# Tuning a nanobody against Synchytrium Pcc1

The starting design was a nanobody (VHH) set against a mostly helical face of the transcription factor Pcc1 from Synchytrium.

Target: MTSNASLPYKAELHIPFPTSRQAHIARTVLQVDKDPRPSESNKELAVLDGNVLHVIYRANSLKLARAAVNGFMDHVILVIQTLESFDDEAAI

Starting nanobody: EVQLVESGGGLVQPGGSLRLSCAASGRSTSGLSVGWFRQAPGQEREFVALIFWVGGVTDYSDSAKGRFTISRDNAKNTVYLQMNSLKPEDTGVYFCAATDVSNPREKYWGQGTQVTVSS

Predicted complex (target, then binder):
């Protein structure tokens, strides 16, 4: 784990999901994406309160922190769209 | 455009097993999330299992958990549904569906394969 002191720029996200199951699926999928330069940024993911995906991004520059968060959010959207796509086919 | 073809359905006795295949063409399965749905006569189509585009991450309906396993073989461009301990209530037409991570608004469906569980 890279030390917080070496990565001073922090972004913190709280992303609620409709169910605990979906939050845990999202954490697992999103945790597979590795940071491309782990000495320059890292992410920590946990599920809180049963259904909230808690994300801490740390980076060595504001520009990198912003880019990392934007890329992460694109993947969050993709997970949500995937879950909705397969739920929508079960409804009439 | 992704094309999906299911196979492996058939007639099986209760307690038996079947392995369904969903063969993809037009795109690599490594960029697809693939799921299985089923529809019994007179019933709404229901979710069975999903394998995400990454990490072998899976999701199952309550009725499938512990009995069914979804898996992917990217070398054969095929997704499988291993169905064990089959019950008459598992009878129906099984469809695979896929979403492409590069174009997530599009969903592709197979034609379906019949599974009949009967003594």
């Amino acid at each position: 784990m890279t030390s917080n002191a070496s990565l001073p720029y922090k972004a913190e996200l709280h992303i609620p999901f409709p169910t605990s199951r979906q939050a845990h699926i999202a954490r697992t999928v999103l945790q597979v994406d590795k940071d491309p330069r782990p000495s320059e940024s890292n992410k920590e993911l946990a599920v809180l309160d049963g259904n909230v995906l808690h994300v801490i991004y740390r980076a060595n520059s504001l520009k990198l922190a912003r880019a990392a968060v934007n890329g992460f959010m694109d993947h969050v959207i993709l997970v949500i769209q995937t879950l909705e796509s397969f739920d929508d086919e079960a409804a009439i | 455009e992704v094309q999906l073809v299911e196979s492996g359905g058939g007639l099986v006795q209760p307690g038996g097993s079947l392995r369904l295949s969903c063969a993809a063409s037009g795109r690599s399965t490594s960029g697809l999330s693939v799921g299985w749905f089923r529809q019994a006569p007179g019933q709404e189509r229901e979710f069975v299992a999903l394998i995400f585009w990454v990490g072998g991450v899976t999701d199952y309906s309550d009725s499938a958990k512990g009995r069914f396993t979804i898996s992917r073989d990217n070398a054969k461009n095929t997704v499988y549904l291993q169905m064990n301990s089959l019950k008459p209530e598992d009878t129906g037409v099984y469809f695979c569906a896929a979403t492409d991570v590069s174009n997530p608004r599009e969903k592709y469906w197979g034609q379906g394969t019949q599974v009949t569980v009967s003594s």

Numbering runs sequentially along each chain, without an antibody scheme. All structures and binding effects here were computational predictions, never measurements.

The binder's CDR2 covered a hydrophobic patch, with F52 against target I25, V29, T82 and L83, and W53 against target V29, L78 and V79. Binder F37, L50 and T99 surrounded target F86. Salt bridges joined binder D59 to target R21 and binder K107 to target E89. Each mutant was built on the best design so far, the incumbent.

## 1. G56N

Let's talk about G56N, which was predicted to help binding. Neither residue at this CDR2 position kept a consistent hold on the target, so the contacts did not explain the gain. The mutant became the incumbent.

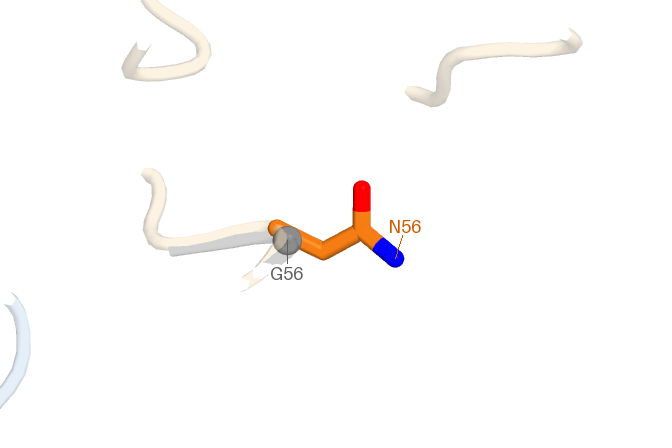
G56N, with no target residue near enough to draw; close-ups show old side chains in gray, new ones in orange and target residues in blue. Here and below, any dashes link polar atoms that lie close in one sampled model; the text goes by what most predictions agree on, which may be fewer bonds.

## 2. G35N

What G35N produced was much weaker predicted binding. The CDR1 glycine had only grazed target F86, whereas asparagine pressed against it. A polar amide may have been a poor partner for that aromatic ring.

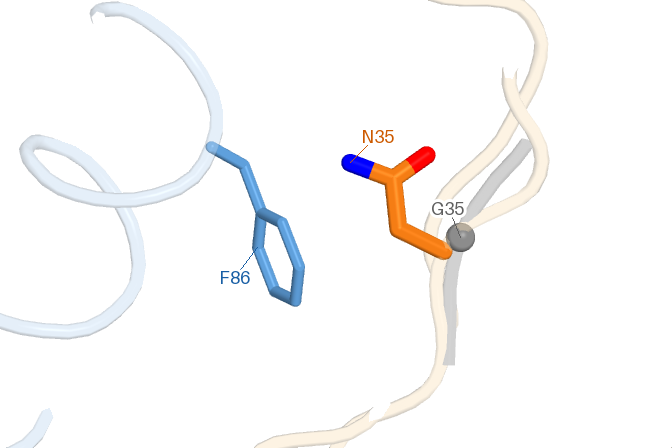
G35N with target F86.

## 3. V57M

By the model's reckoning, V57M was a far weaker binder than the incumbent. Methionine kept valine's contacts with target T28 and V29 and also reached I25. This part of CDR2 perhaps suited a compact side chain better than a long, flexible one.

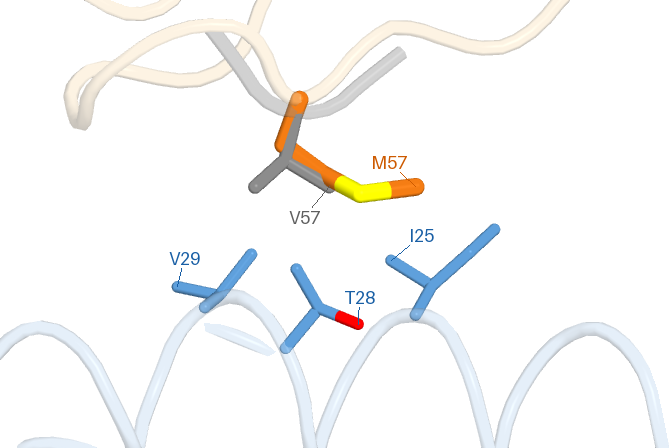
V57M with target I25, T28 and V29.

## 4. V54M/T58Y

If tested, V54M/T58Y would be expected to finish far behind the incumbent. M54 added target V29 to valine's contact with V32, while position 58 stayed off the target. Binder F47 lost its hold on target F86 and D88. Neither substitution could be blamed individually.

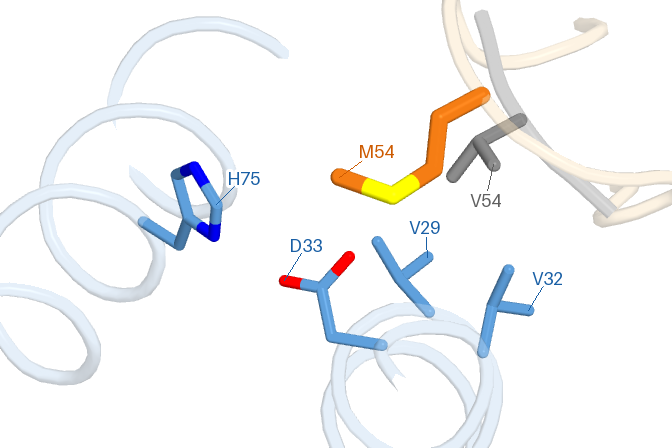
V54M with target V29, V32, D33 and H75.

## 5. D59W/A98F

Engineered into the incumbent, D59W/A98F loosened predicted binding. Tryptophan gave up the salt bridge to target R21, spread across R21, Q22, I25, L83 and A90, and hydrogen-bonded to D87. Binder F98, like the alanine, only brushed target F86. Either bulky ring could have been responsible.

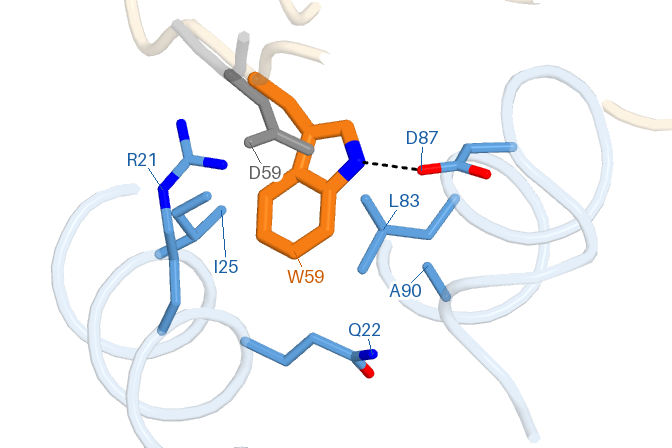
D59W with target R21, Q22, I25, L83, D87 and A90.

## 6. S33K

With S33K, predicted affinity fell sharply. The CDR1 serine had lightly touched target T82 and F86, and the mutant could not be placed reliably at all. A long, charged side chain plausibly did not fit beside that largely nonpolar surface.

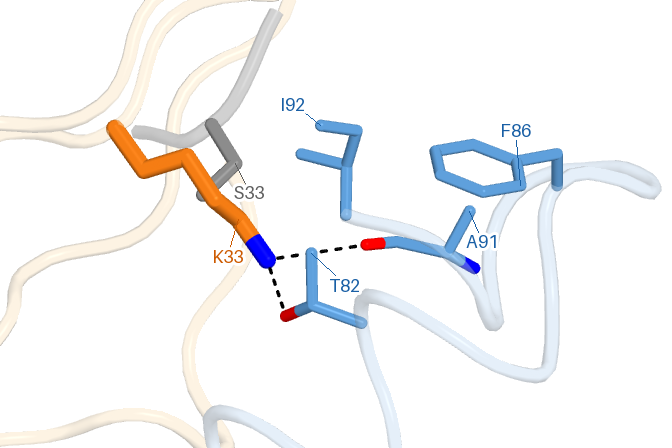
S33K with target T82, F86, A91 and I92.

## 7. K107S

Next came K107S, which was predicted to hurt binding. In this incumbent, the CDR3 lysine lay against target S85 and hydrogen-bonded to the backbone of S85 and A90. Serine kept none of this, presumably for lack of reach.

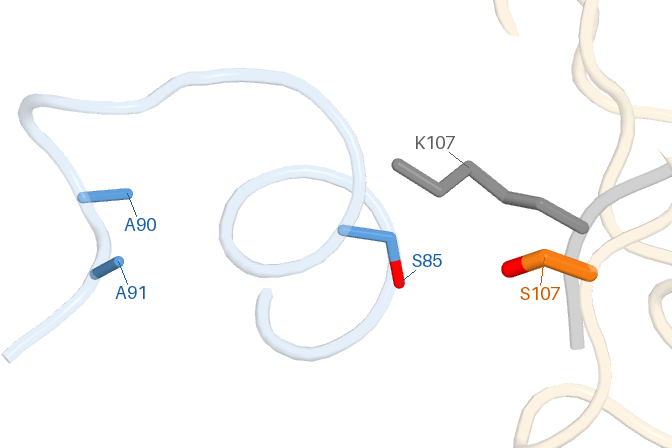
K107S with target S85, A90 and A91.

## 8. D59T

D59T produced tighter predicted binding. Threonine kept the contact with target I25 but surrendered the salt bridge to R21. Elsewhere, binder S33 settled against target F86 and binder F37 reached E89 and A90, while binder F47 let go of F86 and D88, and W53 of V29.

A small, neutral residue may have suited the edge of the hydrophobic patch better than a carboxylate, which is costly to strip of water. The incumbent now carried G56N/D59T.

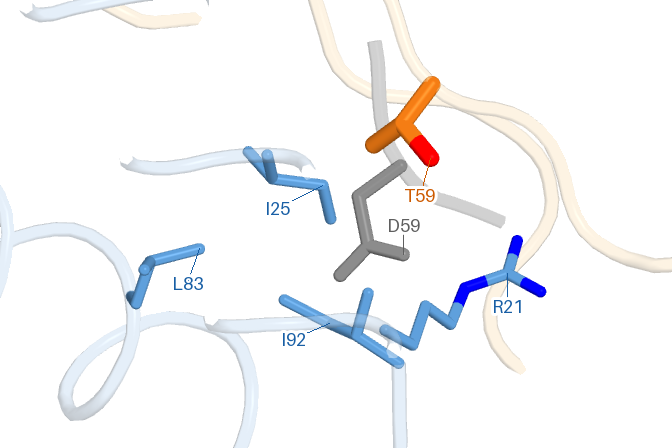
D59T with target R21, I25, L83 and I92.

## 9. L50I/V57L

The model judged L50I/V57L a much weaker binder than the incumbent. Both positions kept their old partners, with I50 adding target I92 and L57 adding target V32. The result echoed the larger side chain in V57M, although L50I could also have contributed.

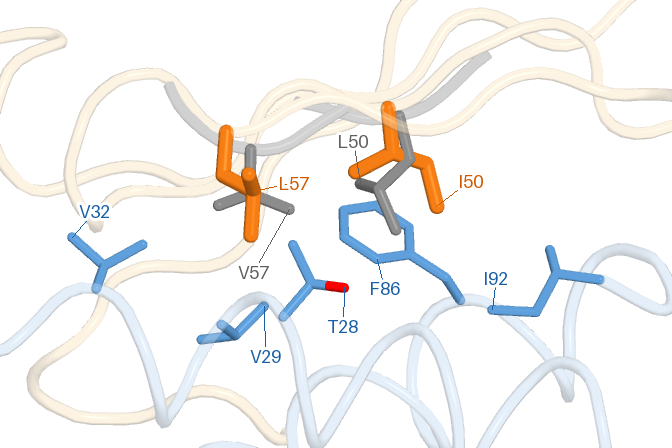
L50I/V57L with target T28, V29, V32, F86 and I92.

## 10. S28T

In a test, S28T would be expected to come out about level with the incumbent. Neither serine nor threonine at this CDR1 position engaged the target, and the incumbent stayed unchanged.

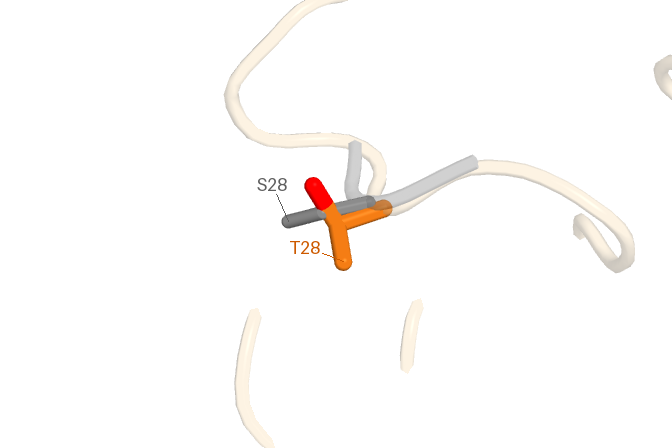
S28T, with no target residue near enough to draw.

## 11. K107S

Engineered into the newer incumbent, K107S loosened predicted binding. Here the lysine had hydrogen-bonded to target S85 and formed a salt bridge with E89, and serine merely skimmed both. Binder P104 also lost its backbone hydrogen bond to S85. Length and positive charge both seemed useful here.

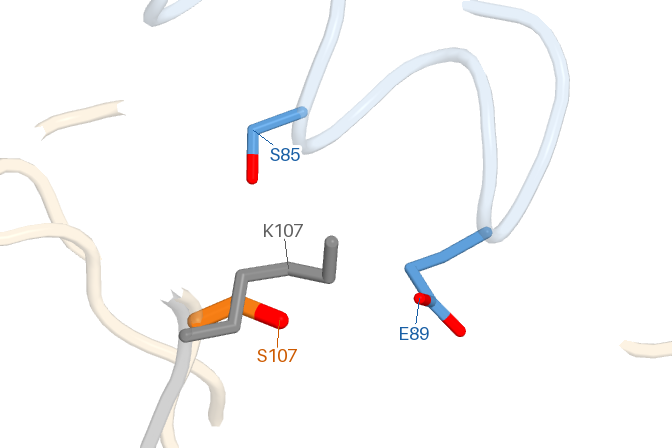
K107S with target S85 and E89.

## 12. S28T/V54K

With S28T/V54K, predicted affinity rose. Binder T28 remained away from the target. Valine 54 had touched target V29 and V32; lysine kept V29 and added a salt bridge to D33 and a hydrogen bond to H75.

Since S28T alone had been neutral, V54K probably supplied the gain. Its hydrocarbon stem could rest on the patch while its charged tip reached the polar rim. Both substitutions joined the incumbent.

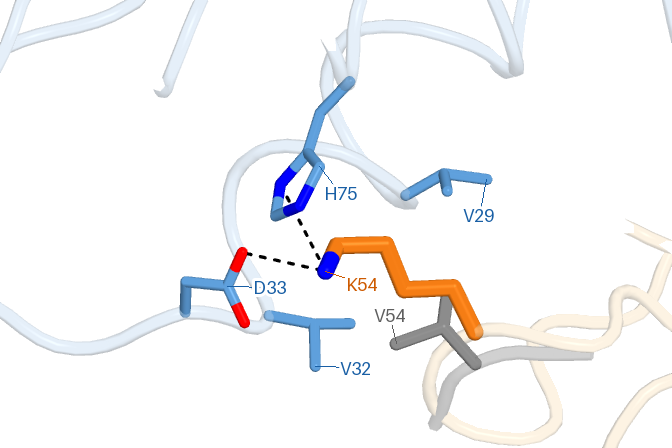
V54K with target V29, V32, D33 and H75.

## 13. S33M/W53I

Now take S33M/W53I, which was predicted to hurt binding badly. M33 added target T82 to serine's contact with F86, but I53 lost the tryptophan's grip on L78, V79 and T82. Binder F52 also slipped off target I25 and T82. Losing the broad indole was a plausible cause, though crowding at 33 could not be excluded.

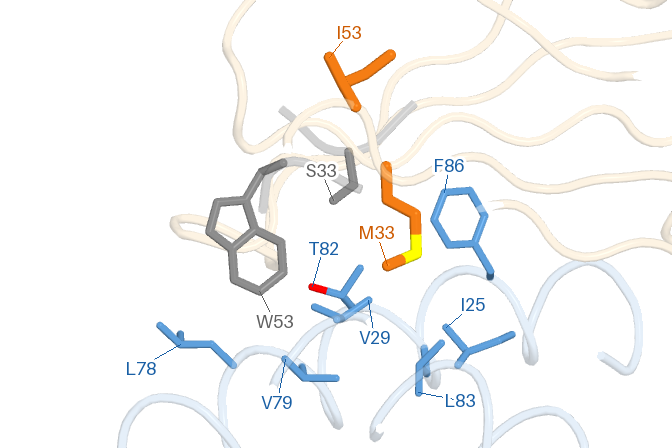
S33M/W53I with target I25, V29, L78, V79, T82, L83 and F86.

## 14. F52W/V57L

What F52W/V57L gave was far weaker predicted binding. On top of their old contacts, W52 reached target V79 and L57 reached V32. However, binder S33 lost target F86 and binder W53 lost T82. The added bulk may have displaced its neighbours, with neither substitution isolated as the cause.

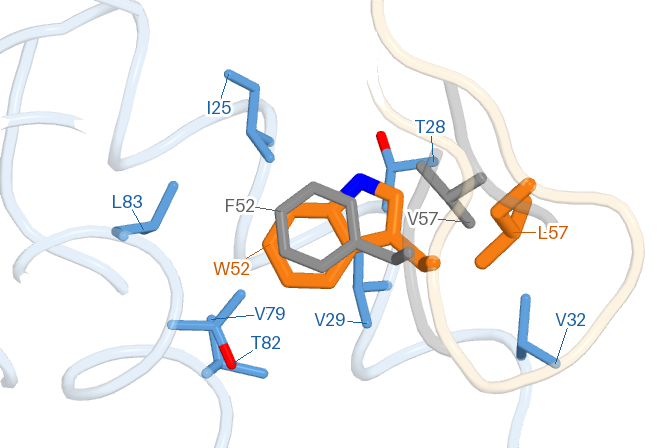
F52W/V57L with target I25, T28, V29, V32, V79, T82 and L83.

## 15. F52L/K54D

By the model's reckoning, F52L/K54D bound far more weakly than the incumbent. Leucine only grazed target I25, V29, T82 and L83, where phenylalanine had sat firmly. Aspartate lost the lysine's bonds to target D33 and H75 and brought a negative charge toward D33. Either change could have been costly.

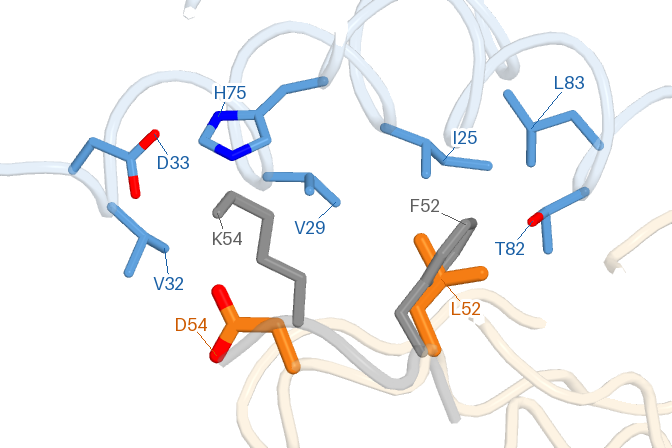
F52L/K54D with target I25, V29, V32, D33, H75, T82 and L83.

## 16. A97N/R105K

If tested, A97N/R105K would be expected to trail the incumbent by a wide margin. Position 97 stayed in marginal contact with target F86 and now brushed E89. K105 kept arginine's charge but lost its salt bridge to target E84, and binder P104 lost its hydrogen bond to S85. Either substitution might have unsettled CDR3.

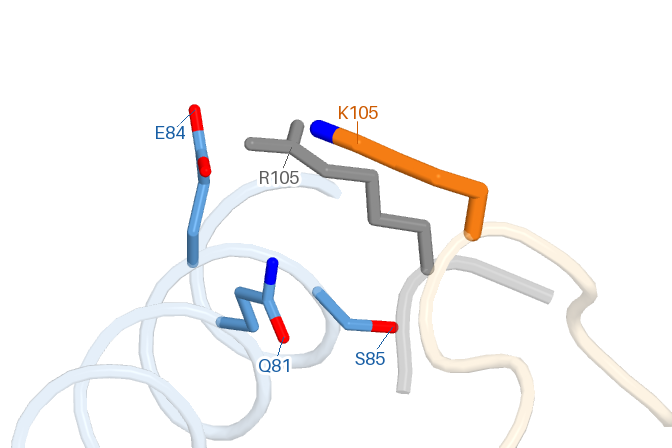
R105K with target Q81, E84 and S85.

## 17. G55T

Built into the incumbent, G55T greatly loosened predicted binding. Threonine leaned on target V32, which glycine had scarcely met, but binder K54 lost both target V29 and its salt bridge to D33. Glycine probably allowed the loop shape that aimed the lysine.

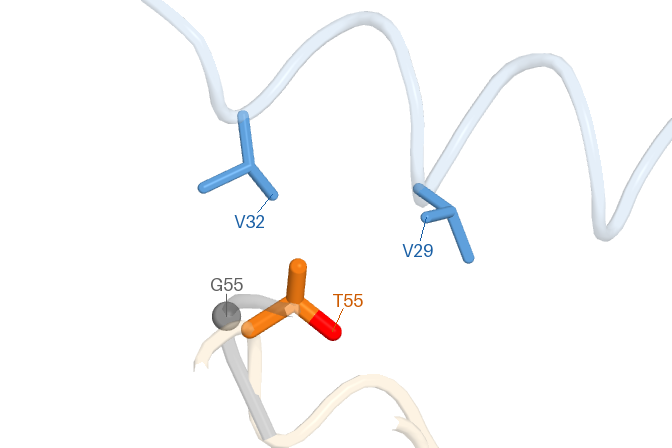
G55T with target V29 and V32.

## 18. T99Y

With T99Y, predicted affinity fell. Tyrosine extended threonine's contact with target F86 to Q81, T82 and S85. Meanwhile binder W53 lost target T82, and binder P104 lost L78 and Q81, suggesting that the ring had wedged them away from the helix.

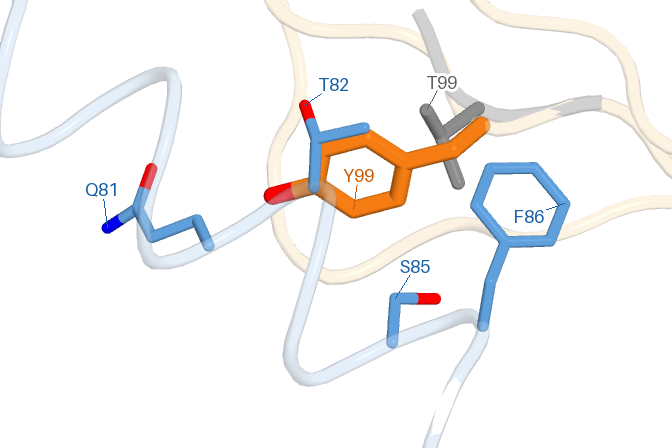
T99Y with target Q81, T82, S85 and F86.

## 19. P104L/K107S

Consider P104L/K107S, which was predicted to hurt binding. Leucine kept proline's contacts with target L78 and Q81 but lost the backbone hydrogen bond to S85, and S107 lost the salt bridge to E89. K107S alone had already been unfavorable, so the effect of P104L remained unclear.

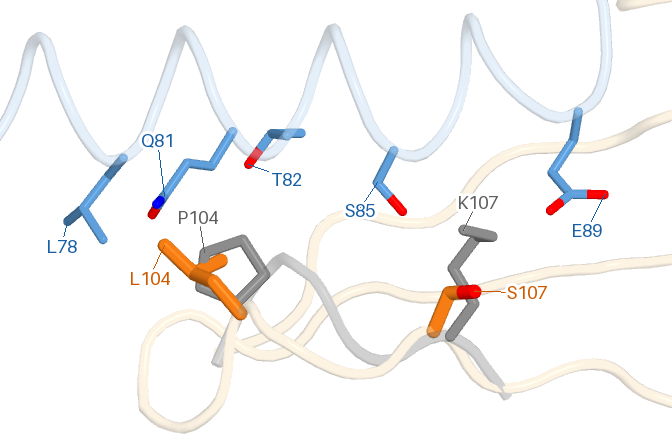
P104L/K107S with target L78, Q81, T82, S85 and E89.

## The final design

The best design was mutant 12, carrying S28T/V54K/G56N/D59T. It was predicted to bind far better than the start, with a confidently modelled interface.

Final nanobody: EVQLVESGGGLVQPGGSLRLSCAASGRTTSGLSVGWFRQAPGQEREFVALIFWKGNVTTYSDSAKGRFTISRDNAKNTVYLQMNSLKPEDTGVYFCAATDVSNPREKYWGQGTQVTVSS

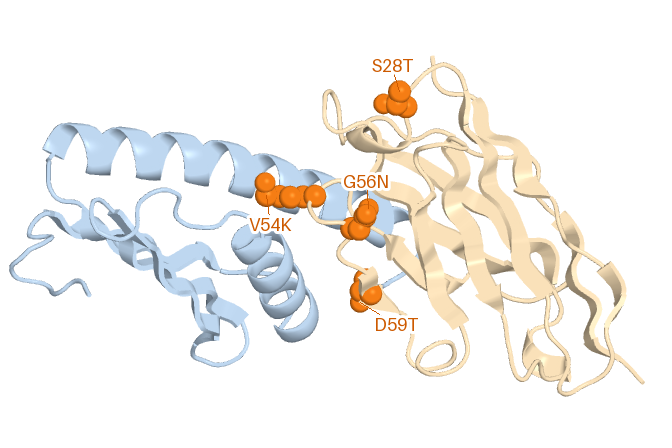
The final complex, with the target in pale blue, the binder in pale orange and side chains that differ from the start as orange spheres.

## What this target wants

The predictions favored aromatic cover for the hydrophobic patch, with binder F52 over target I25, V29, T82 and L83, and binder W53 over L78, V79 and T82. Both were replaced only in double mutants, so their importance was inferred. Around target F86, the favored arrangement was binder F37 and L50, with small residues at 33, 35 and 99.

At the rim, the predictions favored long, positive side chains: binder K54 for target D33 and H75, K107 for S85 and E89, and, less certainly, R105 for E84. In CDR2 they favored glycine at 55, a compact valine at 57, a neutral threonine at 59 and, for unexplained reasons, asparagine at 56.

The main things to avoid were shortening K107 and adding bulk at 33, 35, 55, 57 or 99. Larger side chains often touched more of the target while predicted binding got worse.